Side chains at the interface between a nanobody and a bacterial cupin

The target is a bacterial protein containing a cupin type-1 domain. Its sequence is: MQKIILPFLAFVVALAFANKPSVQTQNAPPASPHLPRGTATDVSGAEIQSLVQKTAADRVSDQAIRVVSINGEYNVGLGVVHRAKTSGAQAGGGIEHSRITEIYHVIEGNATLVTGGSMDNTSEFPADHPVVAVLNGPSTRGGPLQNGVSRKIGPGDVVIIPPNTPHWFSEISSDQIVYLVVRVDPHKVLPAGYMPK

The binder is a 121-residue nanobody, which starts as: EVQLVESGGGLVQAGGSLRLSCAASGFIFSLDYLDWYRQAPGKQRVVVASITSGGSTEYSNSVKGRFTISRDNAKNTVYLQMNSLKPEDTAVYYCAAVDFNPKRLILQLYWGQGTQVTVSS

Predicted starting complex, target first:
């Protein structure tokens, strides 16, 4: 509480109050060449396991956990994917995303992941499909990957899948596979600020 | 329980037409999306057509112009009209549906049991 008294003008004194502002600092200095300090977003292992346990075990589920805005410049999404064991030709075809990078981290299970190459007989997802509008941004699906790179993945493994890189699981050999997916979203196509309700 | 039941498959000569149906039950919300996939002998399943609850459609290049996907929301049924059929269209045709919960942003994929389409030359 600050007041300035210059009363003598015989009458302006008592009126000097109501709008004396808080002490205002000078203009902010120029922005640092580094990004501003941020606040971490925590997601516990217990929360992730609870979300997985609420999904049906006999099918694919893909669910968002968080979409964090980084200074309004880009987003980082976190999700968890569950896929049931596949048998033979039931594995379906491949998919690619044009705007995001995905980072898989396997929590449970084993599978063969194929990345790269090309897909035959492609079809874009419609713009209002939740794969596009909510989970992965603009995406294309197609037939089996030709000239892709296969690897077996299991618990603890990490795979970084850049934009426009076809990928699919040619085999899920365990009863299921569960993996975290981090979605790096430089074009802000994911729903910033999302968290489960 | 979500269930998808395909029907309308059969044997047809090249150049002919068939109309497939996929009847959906057990969704708590309106059927949001439905895809038609096909699996030729010895091949993987691939998508051929898709339709959203809003009526947006997409087609694979191999069927564009020959196949038309449509939906009847009152009957929870999606159709695939297949014209100008070729022997290469011989496959088991599956419908697949997505149940999306927009509050939790969770997508779950469901499959039907399939219907055989055989196109003779």

The site on the target takes in a strand from Val60 to Ala64, a loop and helical stretch from Pro126 to Leu135, and the side chains of Arg141 and Tyr194. All structures and binding outcomes here are predictions from modeling, not measurements. Each step mutates the current lead, meaning the best design so far. Mutated residues belong to the nanobody, and the partners they touch belong to the target.

Step 1 combines D35R, S56R, F100Y and L105V. Asp35 forms a salt bridge with Arg141, Ser56 grazes Asp128, Phe100 rests on Pro130 and Val134, and Leu105 sits among Ala64, Val134 and Tyr194. Modeling suggests far poorer binding, so the starting design stays. No reliable pose emerges, but an arginine at 35 would plausibly repel the target's Arg141.

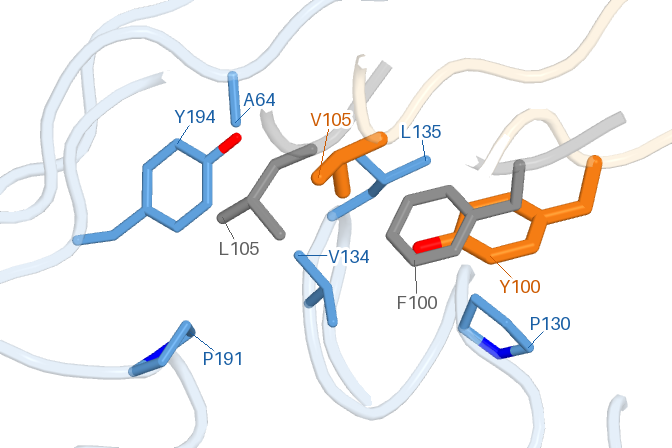
L105V and F100Y, with old side chains gray, new ones orange, and target residues including Ala64, Pro130 and Val134 blue. Dashes in these pictures mark polar contacts in a single prediction; the discussion ignores those that don't recur across predictions.

Step 2 tries Y33W, D35T, S56E and F100P, revisiting three of those positions along with Tyr33, which lies against His129 and Pro130. The variant's predicted grip is much looser, and its placement is uncertain. Threonine cannot supply Asp35's charge, and proline probably distorts the nanobody's CDR3 loop.

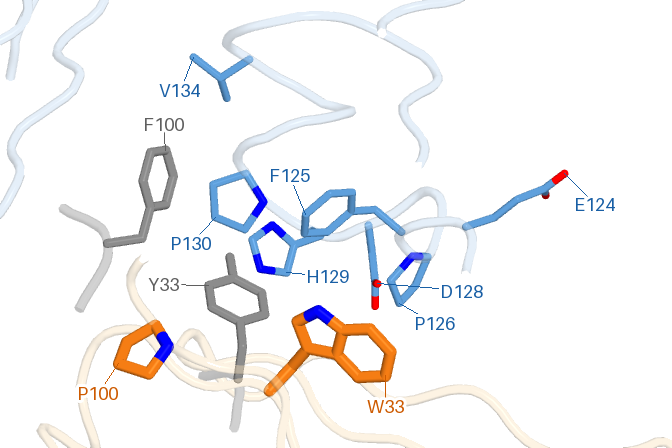
Y33W and F100P beside target His129, Pro130 and Val134.

Step 3 pairs K103W with Y110E. Lys103 brushes Tyr194 and Lys197, while Tyr110 leans on Arg59 and hydrogen-bonds to it. The binder is expected to hold on far more loosely than the current lead, with no clear docking position. Glutamate might seem to suit an arginine partner, but the lost ring or the added tryptophan bulk may outweigh that.

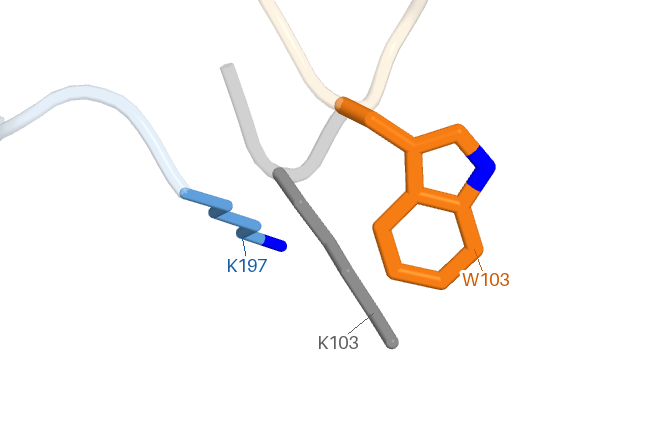
K103W near target Lys197.

Step 4 makes R104G and Q108S. Arg104 hydrogen-bonds to Gln63 and, through its backbone, to Tyr194, while Gln108 touches Ser61. Applied to the current lead, the pair is predicted to disfavor binding heavily. The geometry is unresolved, though glycine removes a bonding side chain and may leave the loop too flexible.

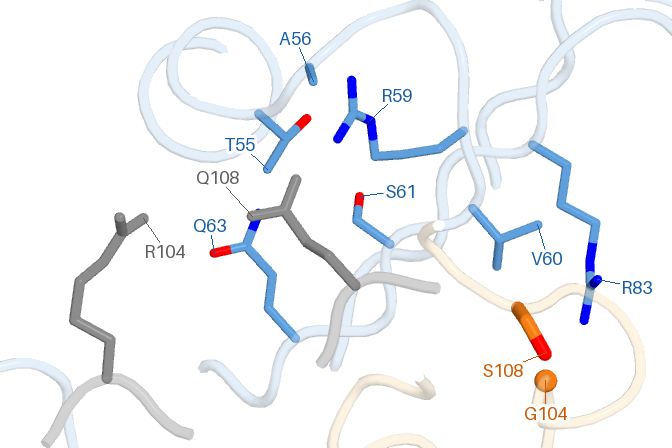
R104G and Q108S, overlaid on the earlier pose, near target Ser61 and Gln63.

Step 5 brings in Y33H and I106L. Tyr33 lies against His129 and Pro130, and Ile106 against Gln63. The prediction is that binding strengthens, and this becomes the current lead. His33 keeps both partners, and Leu106 reaches Thr55 as well as Gln63. Nearby, the binder's Lys103 and Gln108 gain hydrogen bonds to Tyr194 and Ala56, although its Ser62 loses one to Asn121. Leucine's shape may seat the loop better, but the two mutations cannot be judged separately.

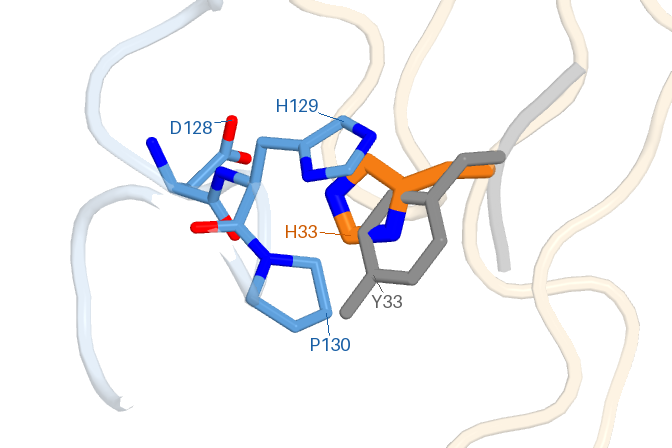
Y33H beside target Asp128, His129 and Pro130.

Step 6 tests F100H and L109R. Phe100 covers Pro130 and Val134, and Leu109 pairs its backbone with that of Val60. In the model, the variant performs far worse than the current lead and finds no convincing fit. Histidine may be too polar for that patch, and Arg109 would add positive charge near the target's Arg59.

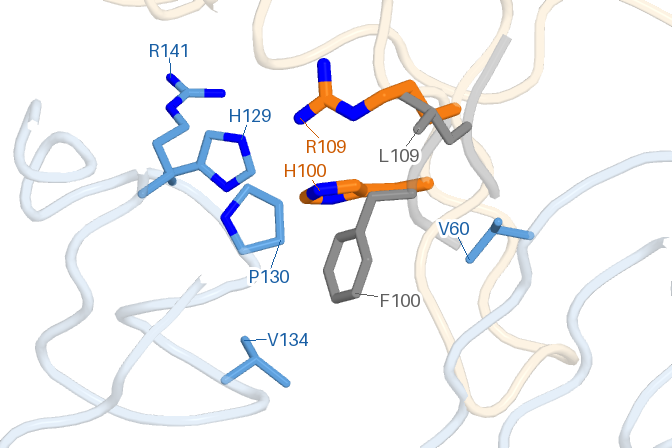
L109R and F100H, overlaid on the earlier pose, near target Val60, Pro130 and Val134.

Step 7 combines G54K, K103E, L105F and Q108F. Gly54 skims Asp128, Lys103 bonds through its backbone to Tyr194, Leu105 nestles against Ala64, Val134 and Tyr194, and Gln108 contacts Ala56 and Ser61. The calculation points to much poorer binding and gives no dependable structure. Two new phenyl rings could crowd the loop where it meets the target's strand.

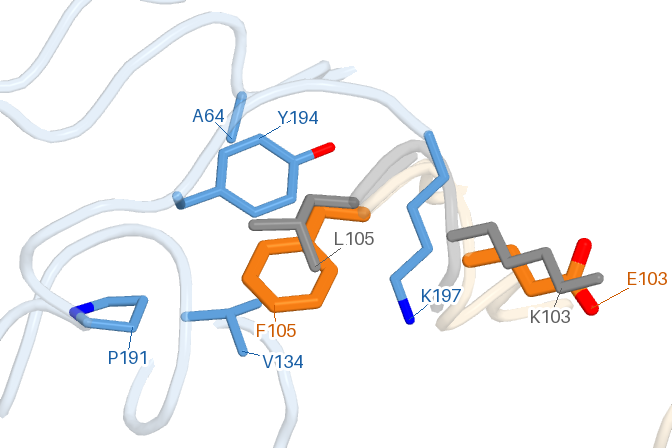
L105F and K103E near target Ala64, Tyr194 and Lys197.

Step 8 joins L105F and Q108F to E58K and R104S. Glu58 touches Pro126, and Arg104 hydrogen-bonds to Leu51, Gln63 and Tyr194. The modeled grip is far looser than before, and the new contacts cannot be read. Serine is probably too short to replace arginine, and crowding by the phenylalanines remains possible.

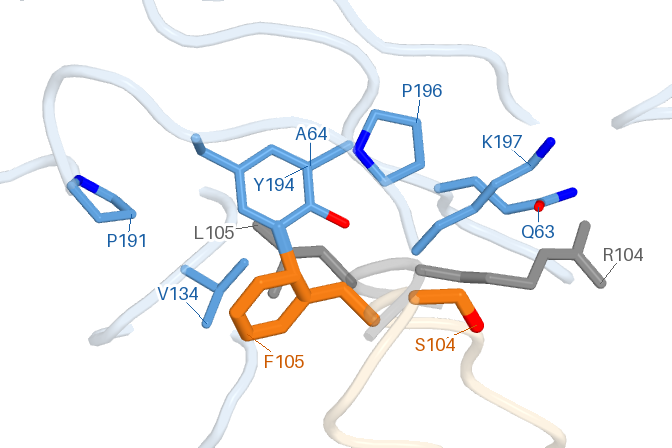
L105F and R104S near target Gln63, Ala64 and Tyr194.

Step 9 makes H33R and L105E. His33 rests on His129 and Pro130, and Leu105 occupies its nonpolar niche by Val134. The binder is predicted to hold on much more loosely, without a well-defined pose. Burying a glutamate in that niche is a likely cost, though Arg33 may contribute.

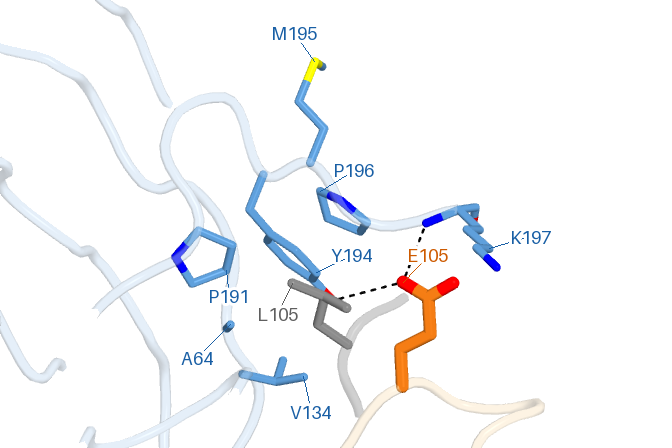
L105E near target Ala64, Val134 and Tyr194.

Step 10 tries D35N and L106P. Asp35 pairs with Arg141, and Leu106 lies on Thr55 and Gln63. Together the mutations are computed to disfavor binding strongly, leaving no trustworthy complex. Asparagine gives up the charge, and proline probably disturbs the backbone pairing on either side of position 106.

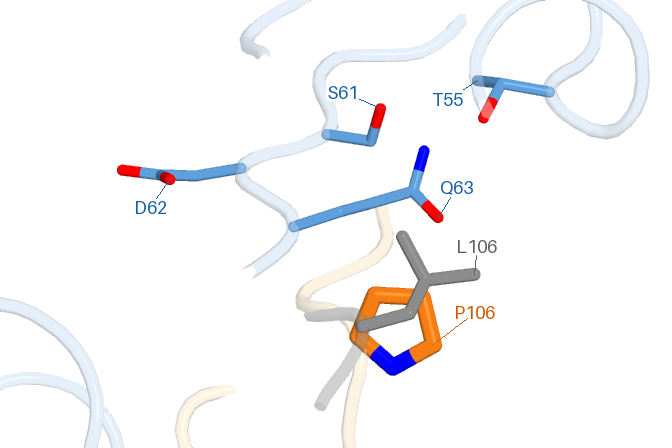
L106P beside target Thr55, Asp62 and Gln63.

Step 11 applies V98L, K103A, R104N and Y110R. Val98 lightly contacts His129 and Pro130, Lys103 and Arg104 both bond to Tyr194, Arg104 also holds Leu51 and Gln63, and Tyr110 leans on Arg59. The expectation is that binding weakens sharply. With no firm pose to inspect, the suspects are asparagine's shorter reach and repulsion between Arg110 and the target's Arg59.

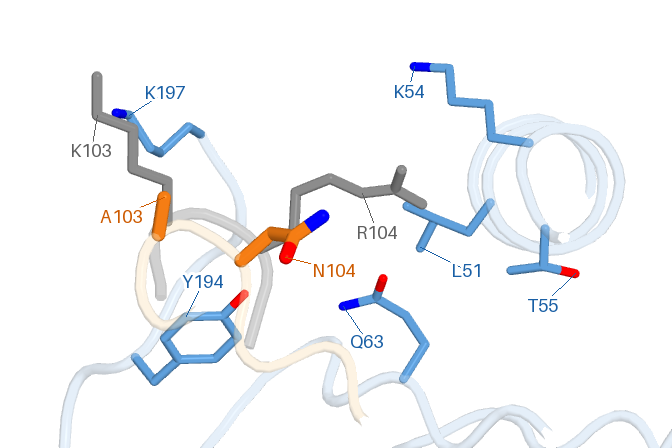
R104N and K103A near target Leu51, Gln63 and Tyr194.

Step 12 pairs F100L with L106N. Phe100 covers Pro130 and Val134, and Leu106 meets Thr55 and Gln63. The variant is predicted to perform far worse, so the step 5 design remains the current lead. Its placement is doubtful, but both mutations shrink nonpolar surface, which may explain the loss.

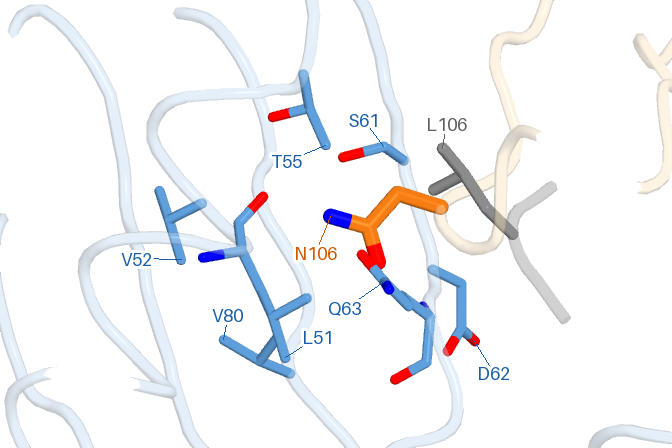
L106N, overlaid on the earlier pose, near target Thr55 and Gln63.

Step 13 combines H33F, G54K, Q108T and L109E. His33 touches His129 and Pro130, Gly54 skims Asp128, Gln108 contacts Ala56 and Ser61, and Leu109 pairs with Val60. Modeling suggests better binding, and all four carry forward. Phe33 extends onto Pro126 and Asp128, Thr108 settles against Arg59, and Glu109 keeps the backbone bond while adding packing against Val60. The binder's Lys54 stays peripheral, and a few contacts elsewhere lapse. Broader ring contact and an acid near the target's Arg59 could both help.

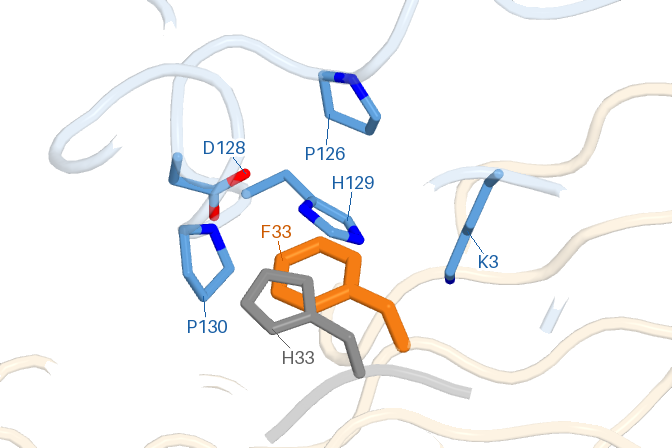
H33F beside target Pro126, Asp128, His129 and Pro130.

Step 14 makes V98T and T108F. Val98 now rests on His129, and Thr108 on Arg59. The predicted grip is looser, so neither is kept. Thr98 hardly reaches His129, Phe108 shifts to Thr55 and Ser61, and the binder's Arg104 loses a backbone bond to Gln63. The ring may nudge the loop out of place, while threonine may pack less well than valine.

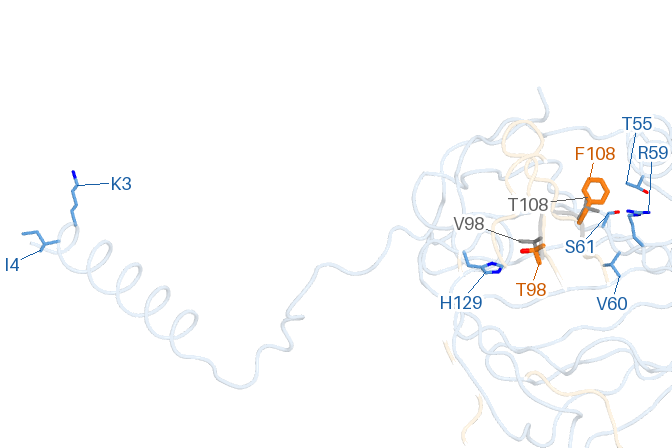
T108F and V98T near target Thr55, Arg59, Ser61 and His129.

Step 15 tries D35Y, K54N, A96V and F100G. Asp35 pairs with Arg141, Lys54 grazes Asp128, Ala96 has no consistent partner, and Phe100 covers Pro130 and Val134. The binder is expected to hold on far more loosely and cannot be placed with confidence. Removing both the salt bridge and the Phe100 ring is the likeliest cause.

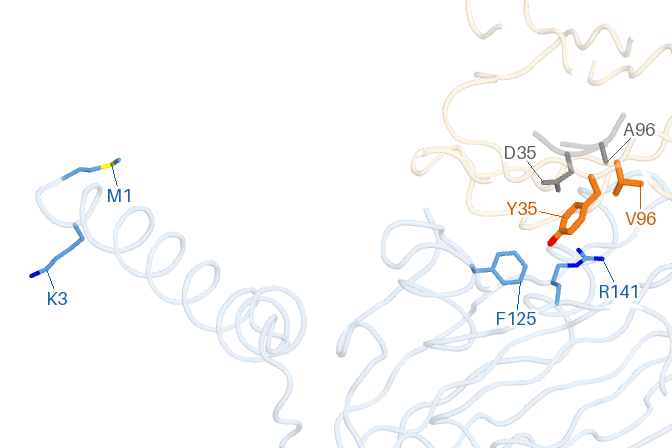
D35Y and A96V near target Phe125 and Arg141.

Step 16 brings in D32I and F33H. Asp32 makes no lasting target contact, while Phe33 spans Pro126, Asp128, His129 and Pro130. The pair is predicted to favor binding and becomes the current lead. Ile32 also stays off the target, and His33 touches only His129 and Pro130, but the binder's Thr52 gains packing on Asp128 and His129 and a hydrogen bond to Asp128. The smaller ring may make room for Thr52, or Ile32 may act indirectly. The contacts do not settle which.

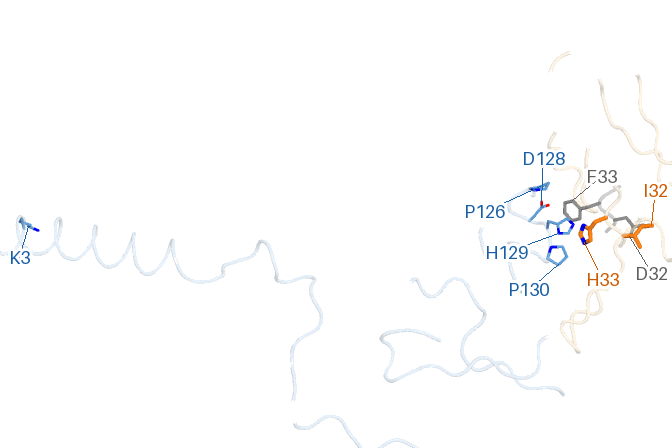
F33H and D32I near target Asp128, His129 and Pro130.

Step 17 tests F100E and L106R. Phe100 sits on Pro130 and Val134, and Leu106 on Thr55 and Gln63. As modeled, the variant performs far worse than the current lead. Glu100 loses Val134. Arg106 hydrogen-bonds to Gln63 and Tyr194 but approaches the target's positive Lys197, and the binder's Arg104 loses its Gln63 bond. New polar bonds apparently fail to repay the lost packing and added repulsion.

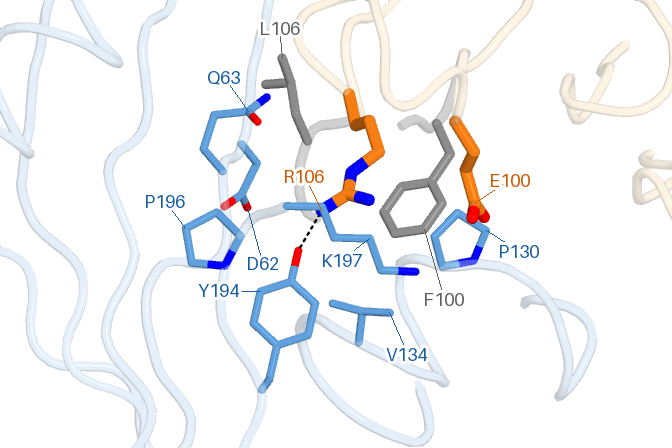
L106R and F100E near target Gln63, Pro130, Tyr194 and Lys197.

Step 18 combines V98T, L105I, T108N and E109L. Val98 touches His129, Leu105 fills its niche by Ala64, Thr108 meets Arg59, and Glu109 lies along Val60. The calculation suggests poorer binding. Thr98 and Ile105 keep the old partners and Asn108 adds a bond to Ser61, but Leu109 retains only the backbone bond. The binder's Arg104 also lets go of Gln63 and Tyr194, and its Leu106 leaves Thr55, hinting at a costly shift in the loop.

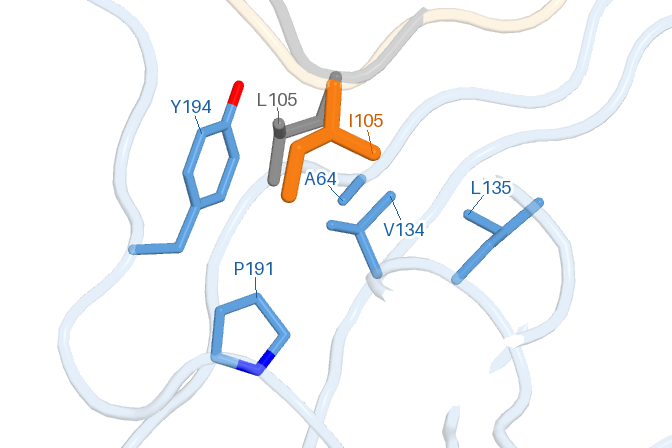
L105I among target Ala64, Val134 and Tyr194.

The best design overall comes from step 16 and is predicted to bind far better than the start, in a confidently modeled complex. It carries D32I, Y33H, G54K, I106L, Q108T and L109E: EVQLVESGGGLVQAGGSLRLSCAASGFIFSLIHLDWYRQAPGKQRVVVASITSKGSTEYSNSVKGRFTISRDNAKNTVYLQMNSLKPEDTAVYYCAAVDFNPKRLLLTEYWGQGTQVTVSS

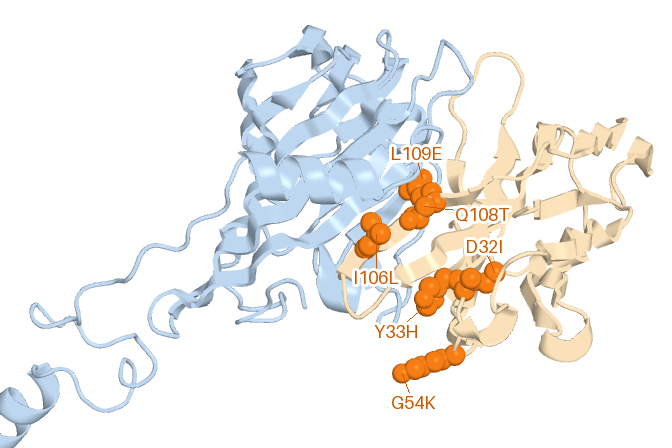
The whole complex, with the target pale blue, the binder pale orange and side chains that differ from the start as orange spheres.

Against this target, the predictions favor a CDR3 that runs along the target's strand, with binder positions 105, 107 and 109 making backbone bonds to Ala64, Asp62 and Val60. They favor leucines at 105 and 106, a phenylalanine at 100 over the target's Pro130 and Val134, a long hydrogen-bonding arginine at 104, and a tyrosine at 110 against the target's Arg59. Threonine at 108 and glutamate at 109 appear to work well together. Outside that loop, they favor aspartate at 35 facing the target's Arg141, and a modest ring at 33, histidine or phenylalanine, over its His129 and Pro130.

The predictions argue against charges on the nonpolar contacts at 100, 105 and 106, against phenylalanine at 105 or 108, against glycine or proline in place of CDR3's contact residues, and against losing the acid at 35. Every step changes several residues at once, so each of these preferences is an inference from combinations.